# Designing a minibinder for a viral crossover junction endodeoxyribonuclease

The target is the crossover junction endodeoxyribonuclease of Sulfolobus islandicus rod-shaped virus 1. Its site is an exposed strand edge, flanked by helices and loops, that pairs with strand 3 of a 90-residue binder.

Target sequence: MNIRQSGKYYEYKTLEILEKNGFKALRIPVSGTGKQALPDLIATKNNTIYPIEVKSTSKDVVTVRNFQIEKLFKFCEIFNFCECHPLVTVYYKKYKIVIVYELSQDVRTKEKIKFKYGINS

Starting binder: RHRLARSFIASGGVAVPADEVERYAREGRLTVDVPDDPDSLSVTVRRRRSDGSVYLVMIALDPDASPEQRRRARELRAEVVELVEEERRR

Nothing here is measured; every structure and outcome is a computed prediction. Each design is compared with its parent, the best so far, and its changes carry forward only if it becomes the new parent. Residues belong to the binder unless marked as the target's.

## The binder's loops and strand 3

Do G13W, P17Y and A65W make the binder–target association less stable? Yes, it is predicted to be far less stable. In the parent's loops, G13 and P17 only graze the target, while A65 rests against target K96. Three bulky rings may be hard to fit, but there is no reliable pose to show the cause.

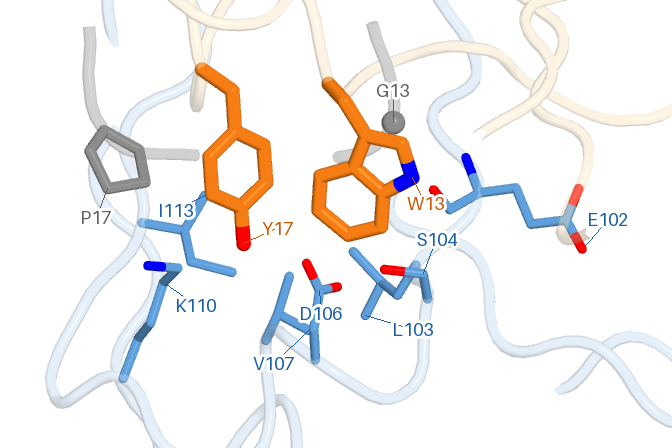
G13W and P17Y near target E102, D106 and K110, with old side chains gray, new ones orange and target residues blue. Dashes in these pictures mark polar contacts in a single prediction; the description keeps to bonds found in a majority of the models.

Does the V14E, L61Y, E79F variant bind more tightly than the parent? No, predicted binding is essentially unchanged. From marginal contact, E14 gains a salt bridge to target K110, and Y61 and F79 reach target I97 and I119, respectively. The binder shifts, however, and lost packing at Y55, I59 and A65 may cancel these gains.

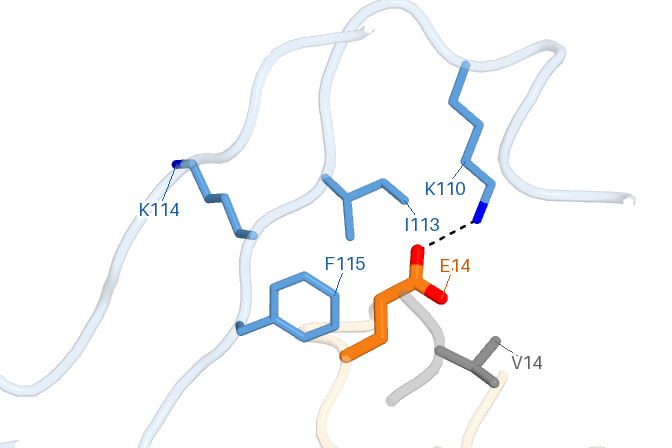
V14E near target K110 and I113, with the old binder laid onto the new pose.

Is binding gained or reduced with F8Y, M58I and I59V? Reduced, the prediction says. Position 8 leaves target G118, position 58 loses target N21, and position 59 trades target I99 for I97 as the binder moves. Thinner packing is a plausible cause, though no change is tested alone.

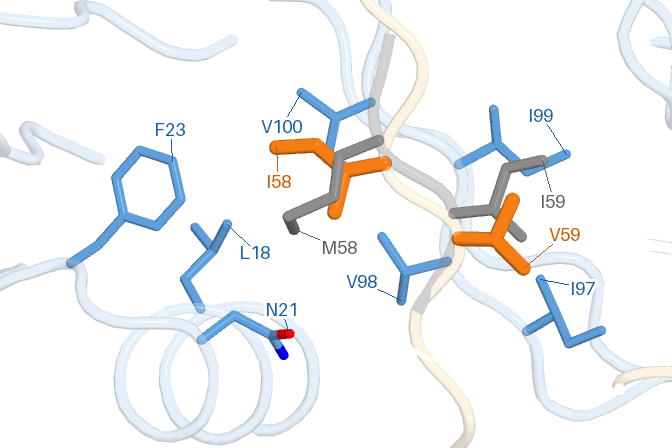
M58I and I59V among target N21, F23, I97 and I99.

Are G13W, Y24H and A60W a good or bad idea for binding? Neither, really; modelled binding holds steady. W60 keeps alanine's backbone bond and spreads over target I17, L18, N21, F23 and V100, while W13 reaches target I119. Losses in the shifted pose, including Y24's hydrogen bond to target D106, may offset that packing.

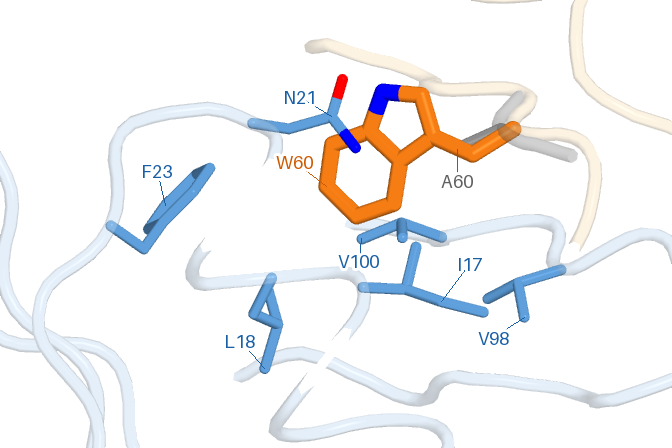
A60W against target I17, L18, N21, F23 and V100.

Should A5F, P17D and D62W count as a gain-of-binding design? No, it is predicted to lose binding. D62 forms a salt bridge with target K13 and hydrogen bonds with target Y91 and K96; W62 offers only packing. That polar loss may outweigh F5's new hold on target G118 and I119. D17 makes no lasting contact.

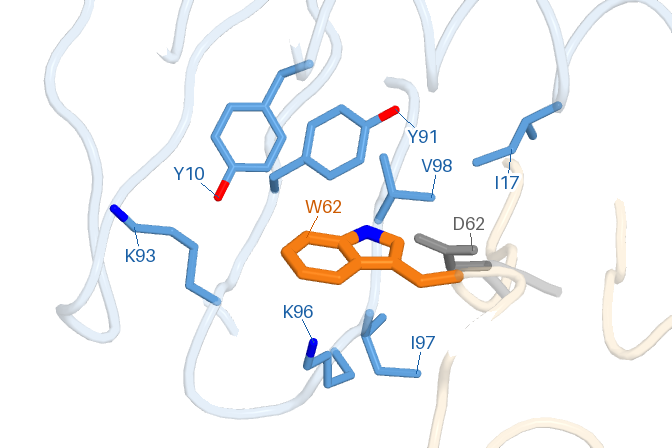
D62W beside target Y10, Y91, K93 and K96.

Do L4A, M58I and A60S make the association less stable? No, computed stability is about the same. The short A4 nearly lets go of target I119. I58 gives up target N21, but the S60 hydroxyl bonds to it, perhaps compensating, and both strand positions keep their backbone pairing.

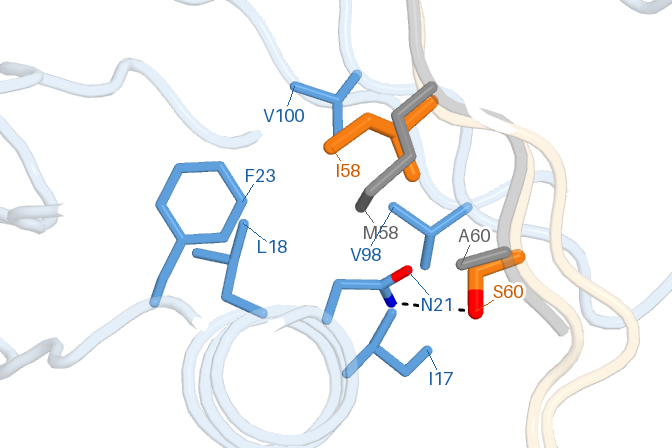
M58I and A60S near target N21, F23, V98 and V100.

Does the Y24M, V57L, M58I variant bind more tightly than the parent? No, binding is expected to stay level. M24 loses the hydrogen bond to target D106, while the longer L57 reaches target Y101. I58 keeps methionine's partners this time, suggesting that either hydrophobic side chain can serve.

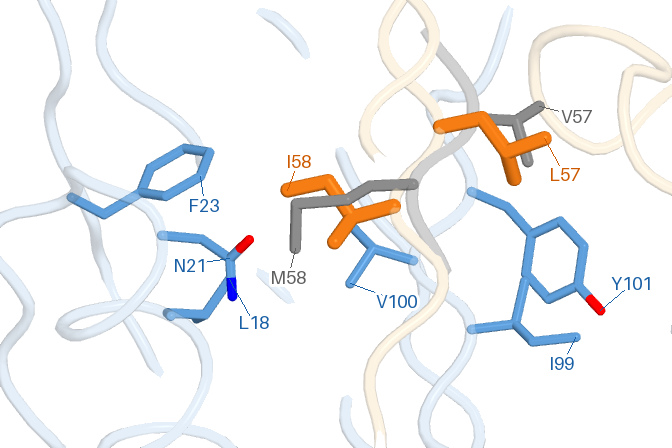
M58I and V57L beside target F23, V100 and Y101.

## Helix 3 and the flanking loops

Is binding gained or reduced with S7A, L61V and R72F? Gained, in the prediction, and this design becomes the parent. R72 has no steady partner, whereas F72 lies against target Y95, I97 and Y117, a patch suited to an aromatic ring. A7 and V61 contribute little direct contact, so F72 is the likeliest contributor, though it is not isolated.

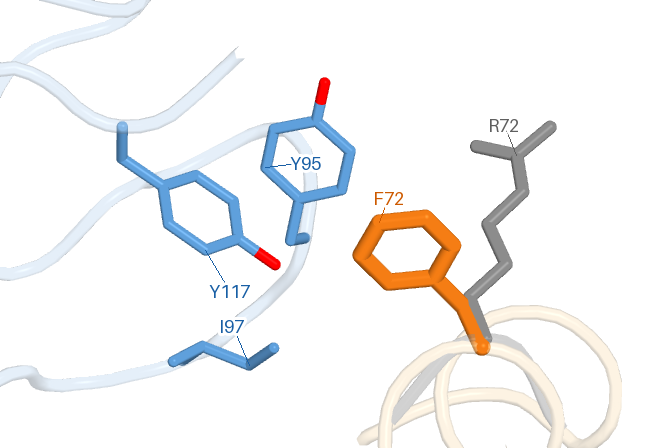
R72F with target Y95, I97 and Y117.

Are L4F, D62F and F72W a good or bad idea? Bad; predicted binding drops sharply. F62 cannot make aspartate's salt bridge to target K13, and D64 loses its own as the binder shifts. W72 keeps only target Y95, perhaps because it is too large, and F4 trades target Y117 for N120.

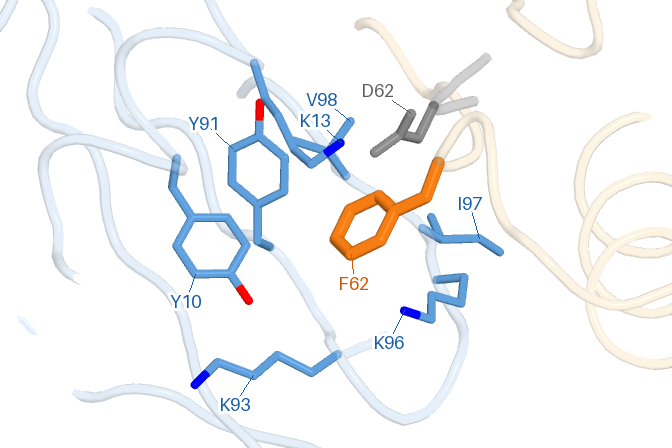
D62F among target K13, Y91 and K96.

Should D19E, Y55F and V61I count as a gain-of-binding design? No, the computed effect is neutral. The longer E19 finds a salt bridge to target K110, F55 adds target S104 to its contact with target E102, and position 61 stays peripheral. D62 loses target I17, but the contacts do not clearly explain the flat result.

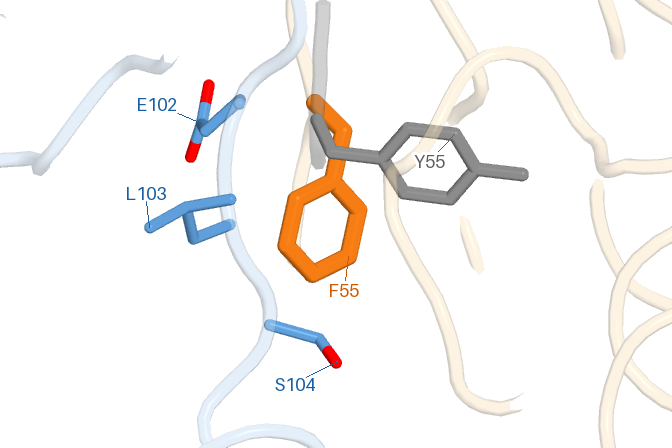
Y55F beside target E102, L103 and S104.

Do G13Q, V57L and I59A make the association less stable? No, it is predicted to be far more stable, making this the new parent. Unlike glycine, Q13 lies against target I113 and K114 and hydrogen-bonds to the latter's backbone. L57 reaches target Y101, position 59 remains marginal, and R49 gains a salt bridge to target D106. V57L also appears in an earlier neutral design, so the gain may depend on its companions.

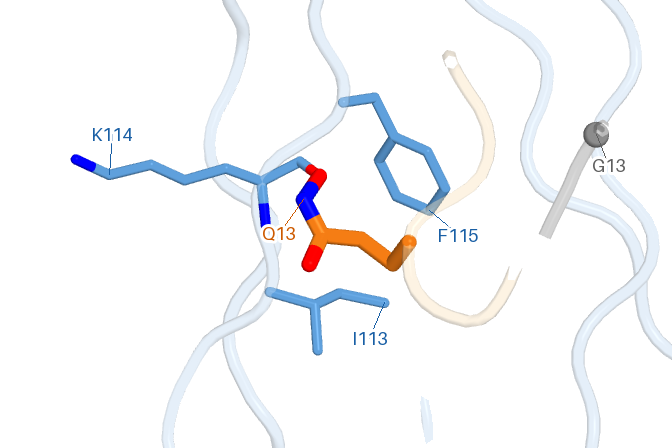
G13Q near target I113, K114 and F115, with the old binder laid onto the new pose.

Does the I9L, A15L, Y55G variant bind more tightly than the parent? No, modelled binding is essentially unchanged. G55 gives up tyrosine's packing against target E102, L103 and S104, while L15 newly meets target Y101, possibly balancing the loss. Position 9 stays out of contact.

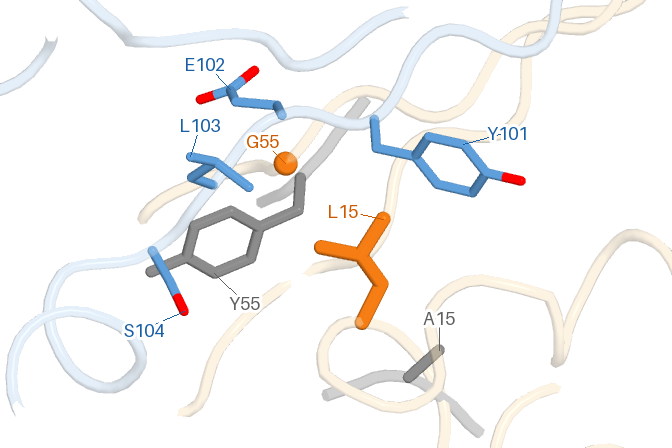
Y55G and A15L along target Y101 to S104.

Is binding gained or reduced with S11V, D62Q and Q69V? Greatly reduced, by prediction, with no dependable pose. Q62 lacks the charge that pairs with target K13, and valine cannot reproduce Q69's hydrogen bond to the backbone of target K94. Either loss could matter, as could replacing S11 beside target Y101.

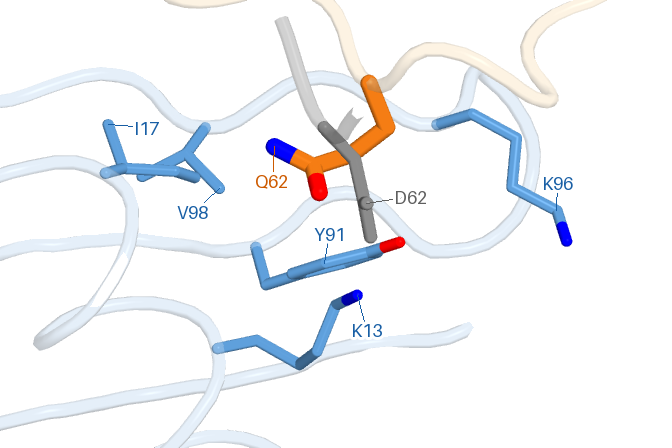
D62Q with target K13, I17, Y91 and K96.

## Around the paired strands

Are A15L, S42T and E75R a good or bad idea? Modestly good; predicted affinity rises slightly, and this design becomes the parent. T42 keeps serine's hydrogen bond to target N21 and adds packing, plausibly through its methyl group. L15 only brushes target S104 and R75 has no steady partner, but the credit remains uncertain.

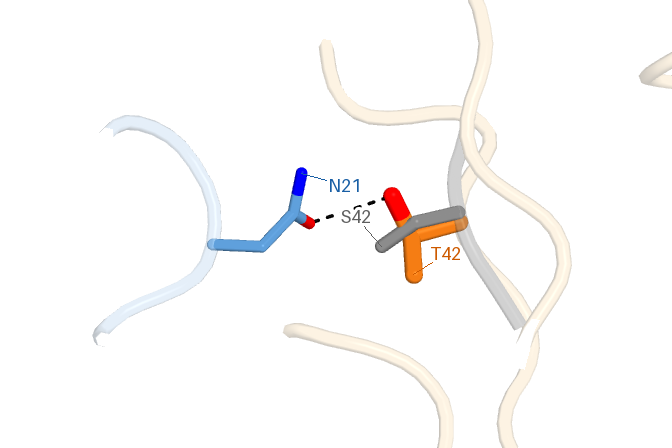
S42T beside target N21.

Should Q13G, L30I and F72Q count as a gain-of-binding design? No, it shows a large predicted loss. In this parent, Q13 bonds to the backbone of target E102 and touches target L103 and V107; glycine forfeits all that. Q72 hydrogen-bonds to target Y117 but loses the ring's packing there and on target I97. Both losses probably matter more than I30, which makes no steady contact.

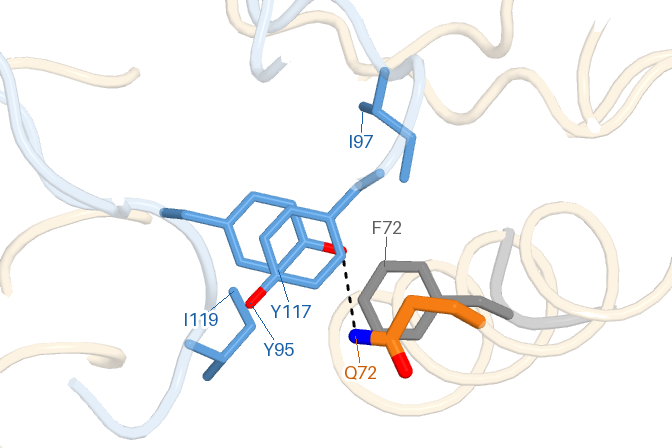
F72Q among target Y95, I97 and Y117.

Do L56E, A60E and F72R make the association less stable? Yes, modelled stability falls steeply. E56 loses leucine's packing and backbone pairing with target E102, whose like charge may repel it. R72 keeps only target Y95. E60 gains a salt bridge to target K20, apparently too little to compensate.

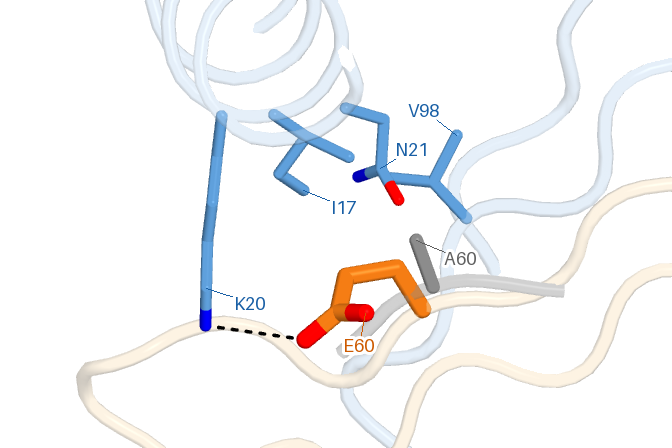
A60E near target I17, K20 and V98.

Does the L4A, S11G, Y55Q variant bind more tightly than the parent? No, predicted binding is about the same. A4 and G11 shed packing on target I119 and Y101, respectively. Q55 loses target L103 and S104 but bonds to the backbone of target E102. These positions appear forgiving.

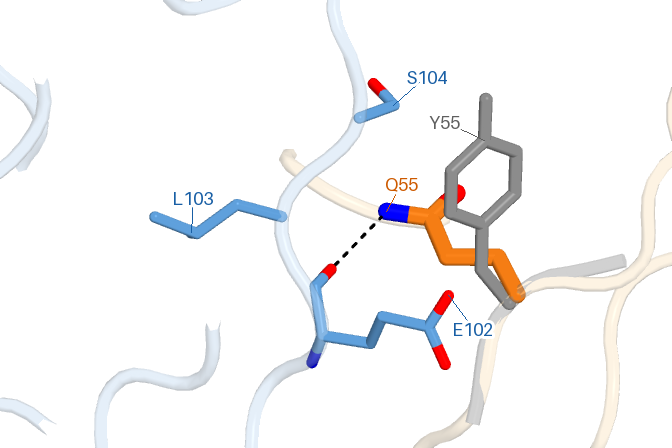
Y55Q beside target E102, L103 and S104.

Is binding gained or reduced with R3N, Y55L and L76F? Much reduced, as computed. N3 loses a faint contact, and L55 loses target L103. F76 presses on target Y117, which leucine only grazes, while A7 and F8 lose that residue and L4 moves onto it. The new ring may displace helix 1, though the contacts do not settle this.

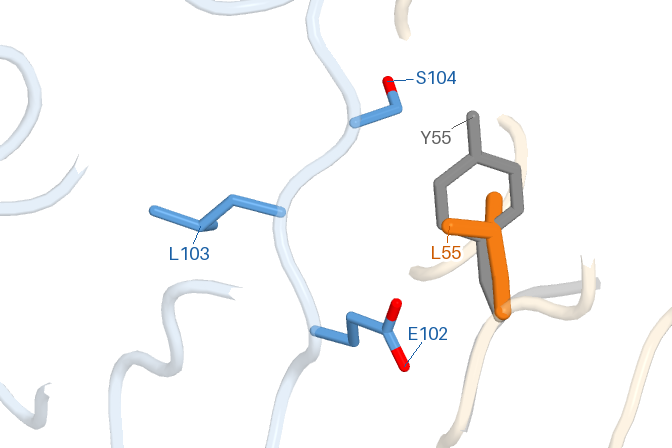
Y55L beside target E102, L103 and S104.

## The whole interface

The best design carries S7A, G13Q, A15L, S42T, V57L, I59A, L61V, R72F and E75R, and is predicted to bind far better than the start, with a confidently modelled interface.

Final binder: RHRLARAFIASGQVLVPADEVERYAREGRLTVDVPDDPDSLTVTVRRRRSDGSVYLLMAAVDPDASPEQRRFARRLRAEVVELVEEERRR

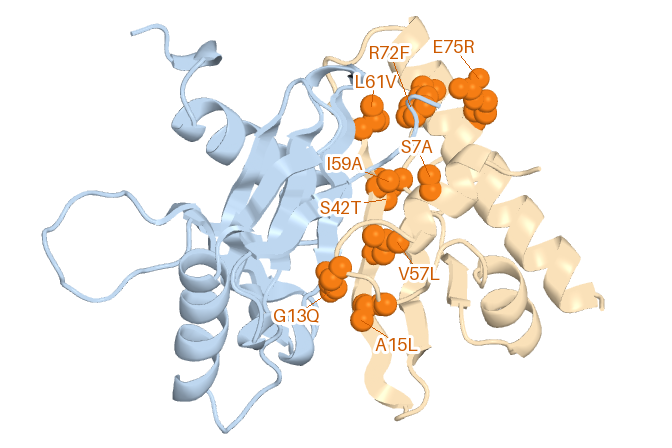
The final complex, with the target pale blue, the binder pale orange and side chains that differ from the start as orange spheres.

The predictions favor a strand whose backbone pairs through L56, M58 and A60 with target E102, V100 and V98, with hydrophobic side chains at 56 to 58. Around it, they favor aspartate at 62 for target K13 and Y91, and phenylalanine at 72 for target Y95, I97 and Y117. Glutamines at 13 and 69 and threonine at 42 supply further hydrogen bonds. Positions 4 and 55 seem to tolerate smaller residues.

Because the changes come in groups, these preferences are inferences. They argue against replacing D62 or F72, placing an acid at 56 or crowding position 76, and against assuming that an added contact improves predicted binding.